Client: The target is an HTH arsR-type domain-containing protein, or possibly one domain of it: MTTATPAAGSRDLPHPVREDIRLEAVLHALSDPMRLQIVRELAAERTELTCSQFVLPVTKSTSTHHFRVLREAGVIRQCYRGTAKMNGLRRDDLDDLFPGLLDALLAAAARQAARLGG

The starting binder is a nanobody, numbered sequentially along its chain: QLQLQESGPGLVKPSETLSLTCTVSGGSVDNSLYVWGWIRQPPGKGLEWIGHINYLGKSRYNPSLENRVTISVDTSKNQFSLKLSSVTAADTAVYYCARRHWLGTPRSFLSGGYRGQGTLVTVSS

Backbone model:
């Protein structure tokens, strides 16, 4: 796997460039309940969040793995602001490459969360 | 059957710390499926999410309040608590504790789920 050229302000962490983002990699990254929830929360906040701002039922080391999977698939962007690692949704890239996909997935995930979470 | 009961002083002086406890019965705060939160409703206003905590002690707070809020969980007493420091009259509200599934979002506390009956806290000199 070739390392993508970092976006401005994200030289510390490898991200795929927009053109290298693959649909199947995105779908794979979103096929986990923790990663799907991370994406749902980023979409709802419409801003960047630190990893600690996600209250998930897993350890910190496990959640760090999930963020890496999302980053390497091109679903999120991670960058440092000072000592804080910030996570943001690559919505513009995903909407450009896969029109309608993210909105449909988020709508389906919300319906599922209501059904399973009561 | 799950029950959530708020307890604590109903009157707090300005600049002091508001302290509330939620006692959980018919369920466990140690349950990995759920997140335990505090919401409030100031007089004549809508519901506001304060923050929440899970069984691992991981917490998240409303950015507008985060410098003044601490939420804690005590699994041995099956309780979780709220401390809000440096209160003013603007913090007068009905405070509710609540449970949300971990798949929800902060807004899920405001639109449904299990809530206690609420307790009025008045900030007054």
């Amino acid at each position: 796997m070739t390392t993508a050229t970092p976006a401005a302000g994200s030289r510390d962490l490898p991200h795929p460039v927009r053109e290298d983002i693959r649909l199947e990699a995105v779908l794979h990254a979103l096929s986990d309940p923790m990663r799907l929830q991370i994406v749902r929360e980023l979409a709802a906040e419409r801003t960047e969040l630190t990893c600690s701002q996600f209250v998930l039922p897993v350890t910190k080391s496990t959640s760090t793995h999930h963020f890496r999977v999302l980053r390497e698939a091109g679903v999120i962007r991670q960058c440092y602001r000072g000592t804080a690692k910030m996570n943001g949704l690559r919505r513009d890239d995903l909407d450009d490459l896969f029109p309608g996909l993210l909105d449909a997935l988020l709508a389906a995930a919300a319906r599922q969360a209501a059904r399973l979470g009561g | 059957q799950l029950q959530l009961q708020e307890s604590g002083p109903g009157l707090v002086k300005p600049s002091e710390t508001l302290s509330l406890t939620c006692t959980v019965s018919g369920g466990s705060v140690d349950n990995s499926l759920y997140v335990w939160g505090w919401i409030r409703q100031p007089p004549g206003k809508g519901l506001e999410w304060i923050g929440h905590i899970n069984y691992l002690g991981k917490s998240r707070y409303n950015p507008s309040l985060e410098n003044r809020v601490t939420i804690s969980v005590d699994t041995s007493k099956n309780q979780f608590s709220l401390k809000l420091s440096s209160v003013t009259a603007a913090d007068t509200a009905v405070y509710y504790c609540a449970r949300r599934h971990w798949l929800g979002t902060p807004r899920s506390f405001l639109s449904g789920g299990y809530r206690g009956q609420g307790t009025l806290v008045t900030v007054s000199s």

Where do they meet?

Consultant: The binder's CDR2 lies along the target loop from V55 to V58 and forms a salt bridge through R60 with target E45. CDR3 meets target helix residues P33, M34, Q37, R40 and A113. These structures, and every effect on binding we discuss, are computed predictions rather than measurements.

Client: What do R100->G and S111->L in CDR3 do?

Consultant: That variant ranks far lower than the reference, meaning the best design so far, and has no reliable pose. Neither original residue steadily touches the target, so the cause may be indirect, perhaps a change in loop shape.

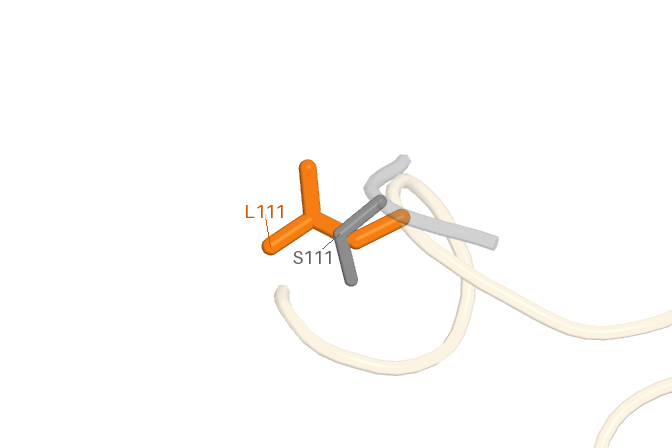
S111->L is overlaid on the reference pose, old side chain gray and new orange, with no target residue (blue in close-ups) near enough to draw. The close-ups each come from a single predicted structure, whose polar contacts are dashed; only those that persist from model to model count as bonds in the text.

Client: How about N54->L in CDR2, with G104->N and P106->K in CDR3?

Consultant: Far lower, with no dependable placement. In the reference, N54 hydrogen-bonds to the backbone of target L56, which a leucine side chain cannot do. G104's backbone bonds to target Q37, while P106 only grazes target E45. No single substitution can be blamed.

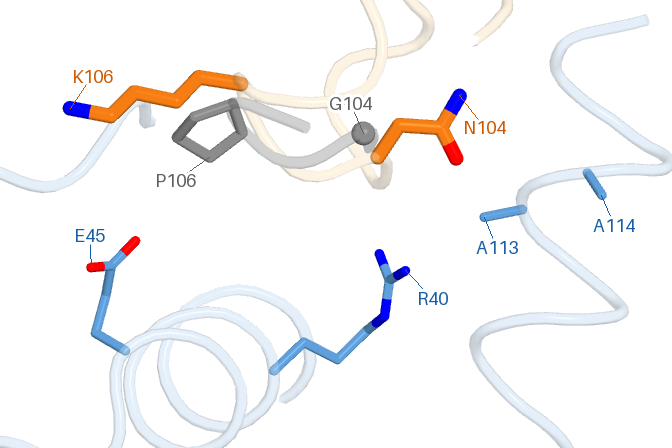
G104->N and P106->K are shown with target R40, E45, A113 and A114.

Client: And S59->T in CDR2, with R100->G and R107->A in CDR3?

Consultant: This also ranks far lower, its pose uncertain. Of the original residues, only S59 even brushes the target. Both variants containing R100->G fare badly, which casts suspicion on it without isolating it.

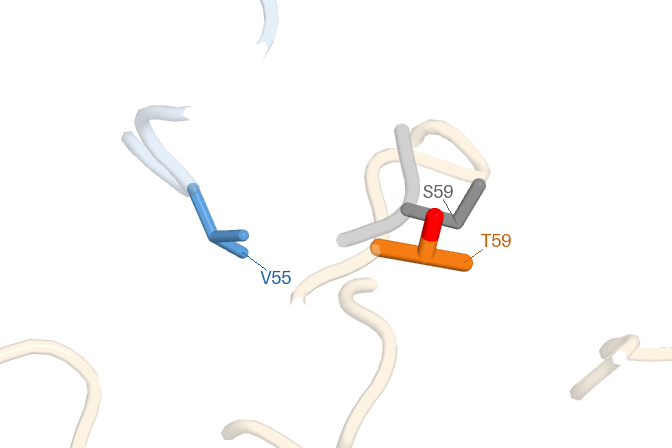
S59->T is shown beside target V55.

Client: What about K58->N and S59->G in CDR2?

Consultant: The pair ranks higher and becomes the reference. Glancing contacts give way to N58 resting against target S52 and G59 pairing with it backbone to backbone. Binder R60 gains a hydrogen bond to target Q53's backbone, though binder Y55 and L56 loosen from target P57 and V58. Smaller residues may let this stretch approach more closely.

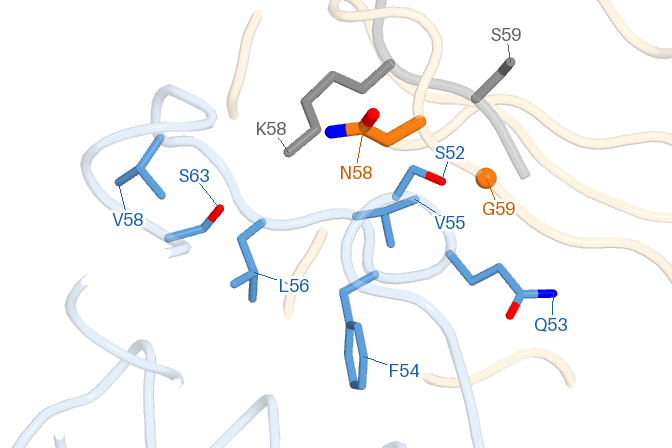
K58->N and S59->G appear with target S52 through L56, V58 and S63.

Client: What does W102->P do in CDR3?

Consultant: It ranks far lower. Tryptophan spans target P33, M34, Q37, L56 and P57, and its backbone bonds to Q37. Proline removes that broad ring and constrains the backbone, plausibly explaining why no convincing pose emerges.

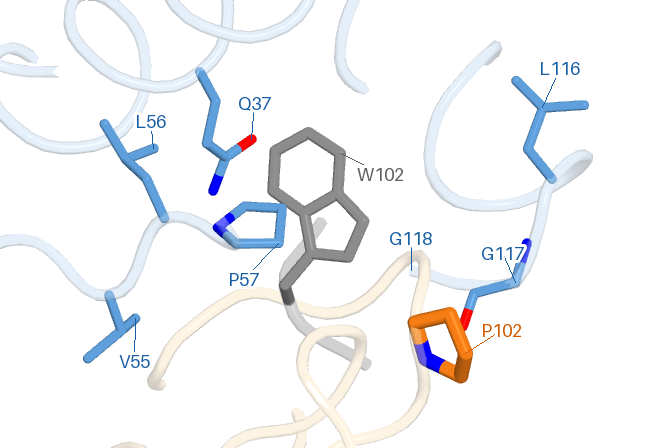
W102->P is overlaid on the reference pose near target Q37, V55 through P57, and L116 through G118.

Client: And W102->F?

Consultant: Lower, though less drastically. Phenylalanine keeps the backbone bond and still meets target M34 and P57, but stops packing against target P33, Q37 and L56. The smaller ring apparently covers only part of this largely nonpolar patch.

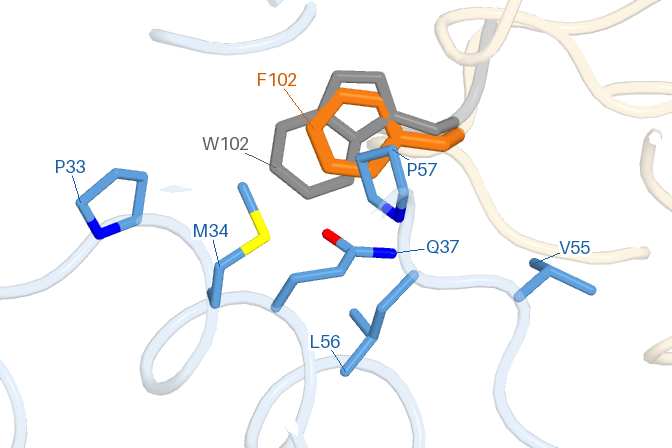
W102->F is shown among target P33, M34, Q37, V55, L56 and P57.

Client: How does G59->S fare with H101->R and S108->R in CDR3?

Consultant: The variant ranks far lower. R101 still lies against target G117 and G118, and R108 bonds to G118's backbone. However, binder positions 59, 60 and 103 lose hydrogen bonds to target S52, Q53 and R40, respectively, which may outweigh the gain.

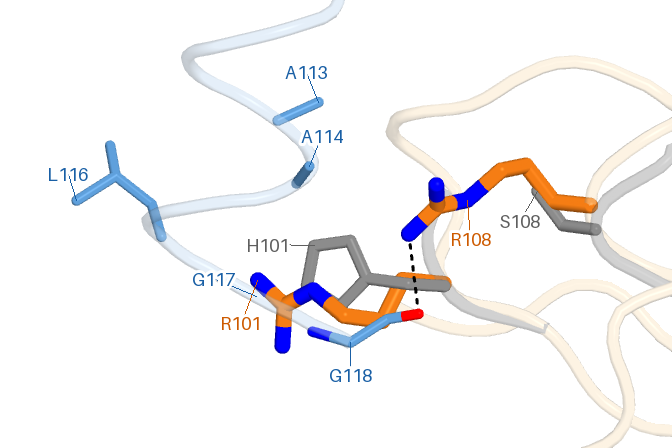
H101->R and S108->R appear with target A113, A114 and L116 through G118.

Client: What about S32->D in CDR1?

Consultant: It falls far lower in the ranking. Serine sits against target P57, whereas aspartate hardly reaches it, and binder N58 and G59 lose their hold on target S52. A charge beside that nonpolar ring may shift the binder.

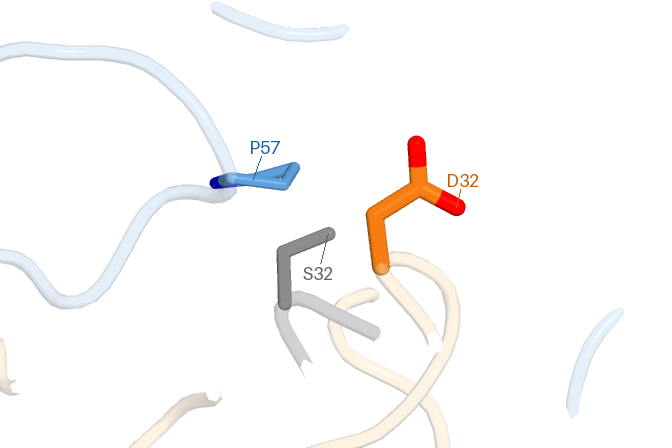
S32->D is shown beside target P57.

Client: And Y55->F and G59->S in CDR2, with P106->L in CDR3?

Consultant: Together they rank higher and are carried forward. F55 settles against target P57, which tyrosine only skims in the preceding reference, and binder L56 regains target V58. Restoring S59 gives up the backbone bond to target S52, while L106, like proline, just grazes target E45. Better nonpolar packing may explain the result, but no substitution earns individual credit.

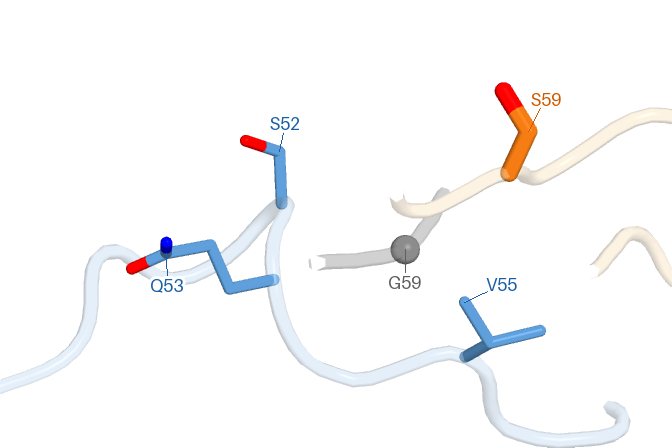
G59->S appears with target S52, Q53 and V55.

Client: What does R107->A do alone?

Consultant: It ranks higher, giving a new reference. Neither side chain steadily touches the target, but binder H101 gains a hydrogen bond to target L116's backbone and contact with G118, suggesting that CDR3 settles differently. The earlier variant containing R107->A may therefore suffer from its other substitutions.

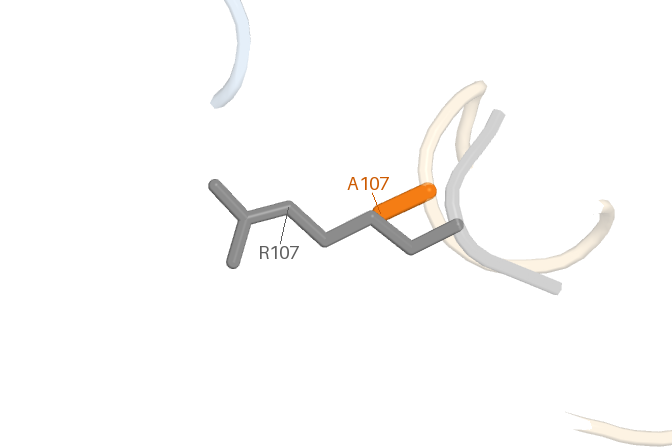
R107->A is shown with no target residue near enough to draw.

Client: How about F55->I, S59->V and H101->T?

Consultant: That combination ranks far lower. I55 loses target P57, and V59 stays peripheral. T101, perhaps too short, loses the bond to target L116 and scarcely reaches G117 and G118. Binder L103 also leaves target A113 and L116. New contacts from binder S32, L33 and V35 apparently cannot compensate.

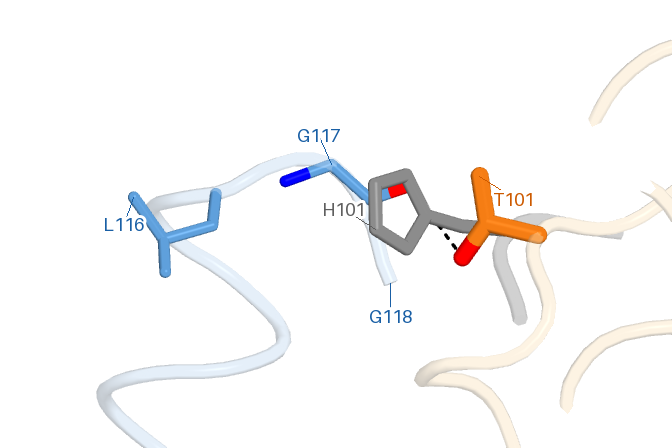
H101->T appears beside target L116, G117 and G118.

Client: And L103->D in CDR3?

Consultant: Far lower. The backbone bond to target R40 survives, but leucine's packing against target A113 and L116 disappears, as does binder H101's hydrogen bond. Aspartate seems poorly suited to this nonpolar helix surface, even with an arginine nearby.

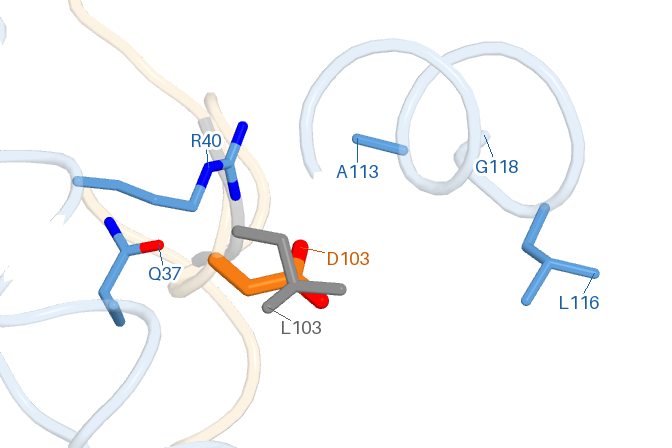
L103->D is shown among target Q37, R40, A113, L116 and G118.

Client: What happens with L33->S in CDR1, plus G104->F and T105->G in CDR3?

Consultant: The result ranks far lower. F104 reaches target A113, A114 and G117, but lacks glycine's backbone bond to target Q37, and binder H101 and L103 lose contacts. The ring may displace its neighbors. L33 and T105 have little or no target contact, though replacing them could alter loop shape.

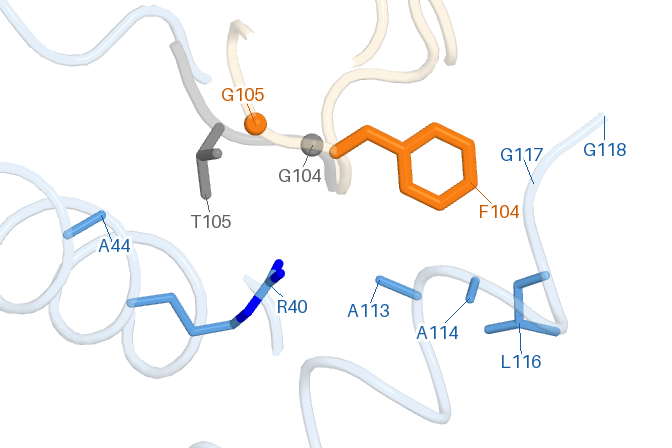
G104->F and T105->G appear with target R40, A44, A113, A114 and L116 through G118.

Client: What about S32->I with H101->I?

Consultant: This pair ranks far lower and cannot be placed reliably. In the reference, S32 only brushes target P57, while H101 bonds to target L116's backbone. Isoleucine's side chain cannot hydrogen-bond, but either substitution could be responsible.

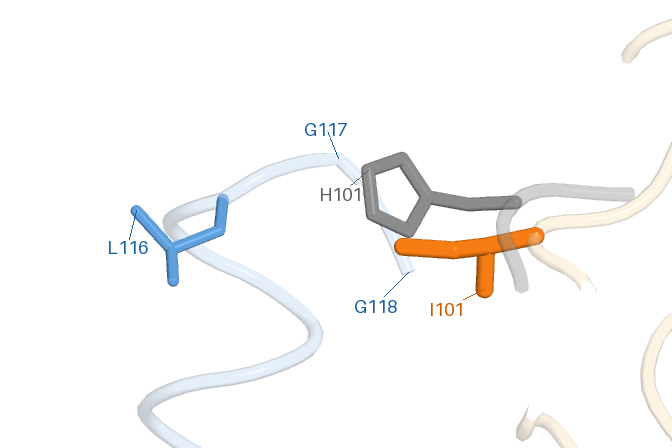
H101->I is overlaid on the reference pose beside target L116, G117 and G118.

Client: And W102->P with L106->P?

Consultant: Again far lower, without a trustworthy pose. L106 only skims target E45, and earlier references accommodate proline there. Losing tryptophan's broad contact is the likelier cause, as W102->P alone suggests.

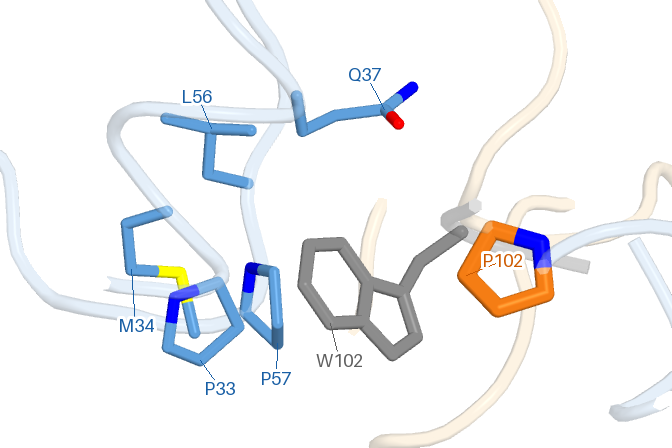
W102->P is overlaid on the reference pose among target P33, M34, Q37, L56 and P57.

Client: Which design comes out best overall?

Consultant: The one carrying Y55->F, K58->N, P106->L and R107->A, which ranks far higher than the start and has a confidently predicted interface: QLQLQESGPGLVKPSETLSLTCTVSGGSVDNSLYVWGWIRQPPGKGLEWIGHINFLGNSRYNPSLENRVTISVDTSKNQFSLKLSSVTAADTAVYYCARRHWLGTLASFLSGGYRGQGTLVTVSS

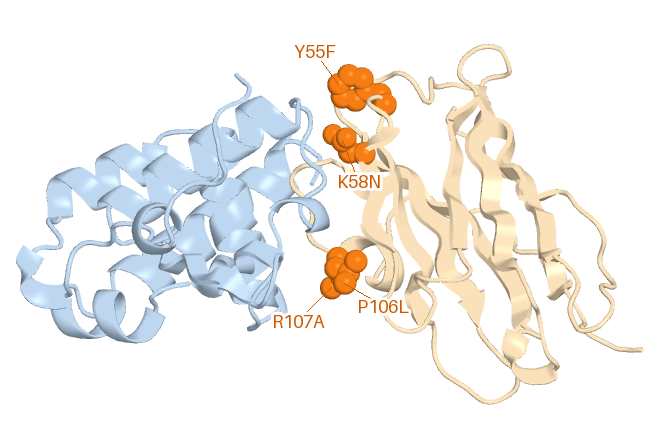
The whole final complex shows the target in pale blue and the binder in pale orange, with side chains that differ from the start as orange spheres.

Client: So what does this target want from a binder?

Consultant: In CDR3, the predictions favor a broad aromatic W102 across the patch around target M34 and P57, and a nonpolar L103 against target A113 and L116, with backbone bonds to target Q37 and R40. A hydrogen-bonding H101 and a small G104 also appear preferred, though that evidence comes from combined substitutions. Alanine is favored over arginine at binder position 107.

In CDR2, the favored design sets H52 and N54 against target V55, with N54 also bonding to the target backbone, and nonpolar F55 and L56 against target P57 and V58. Binder N58 now meets target K60, and binder R60 pairs with target E45.

The predictions discourage shrinking binder W102 or placing aspartate at binder positions 32 or 103. Less certainly, they discourage glycine at 100 and bulky additions to CDR3 that win new contacts at the expense of existing ones.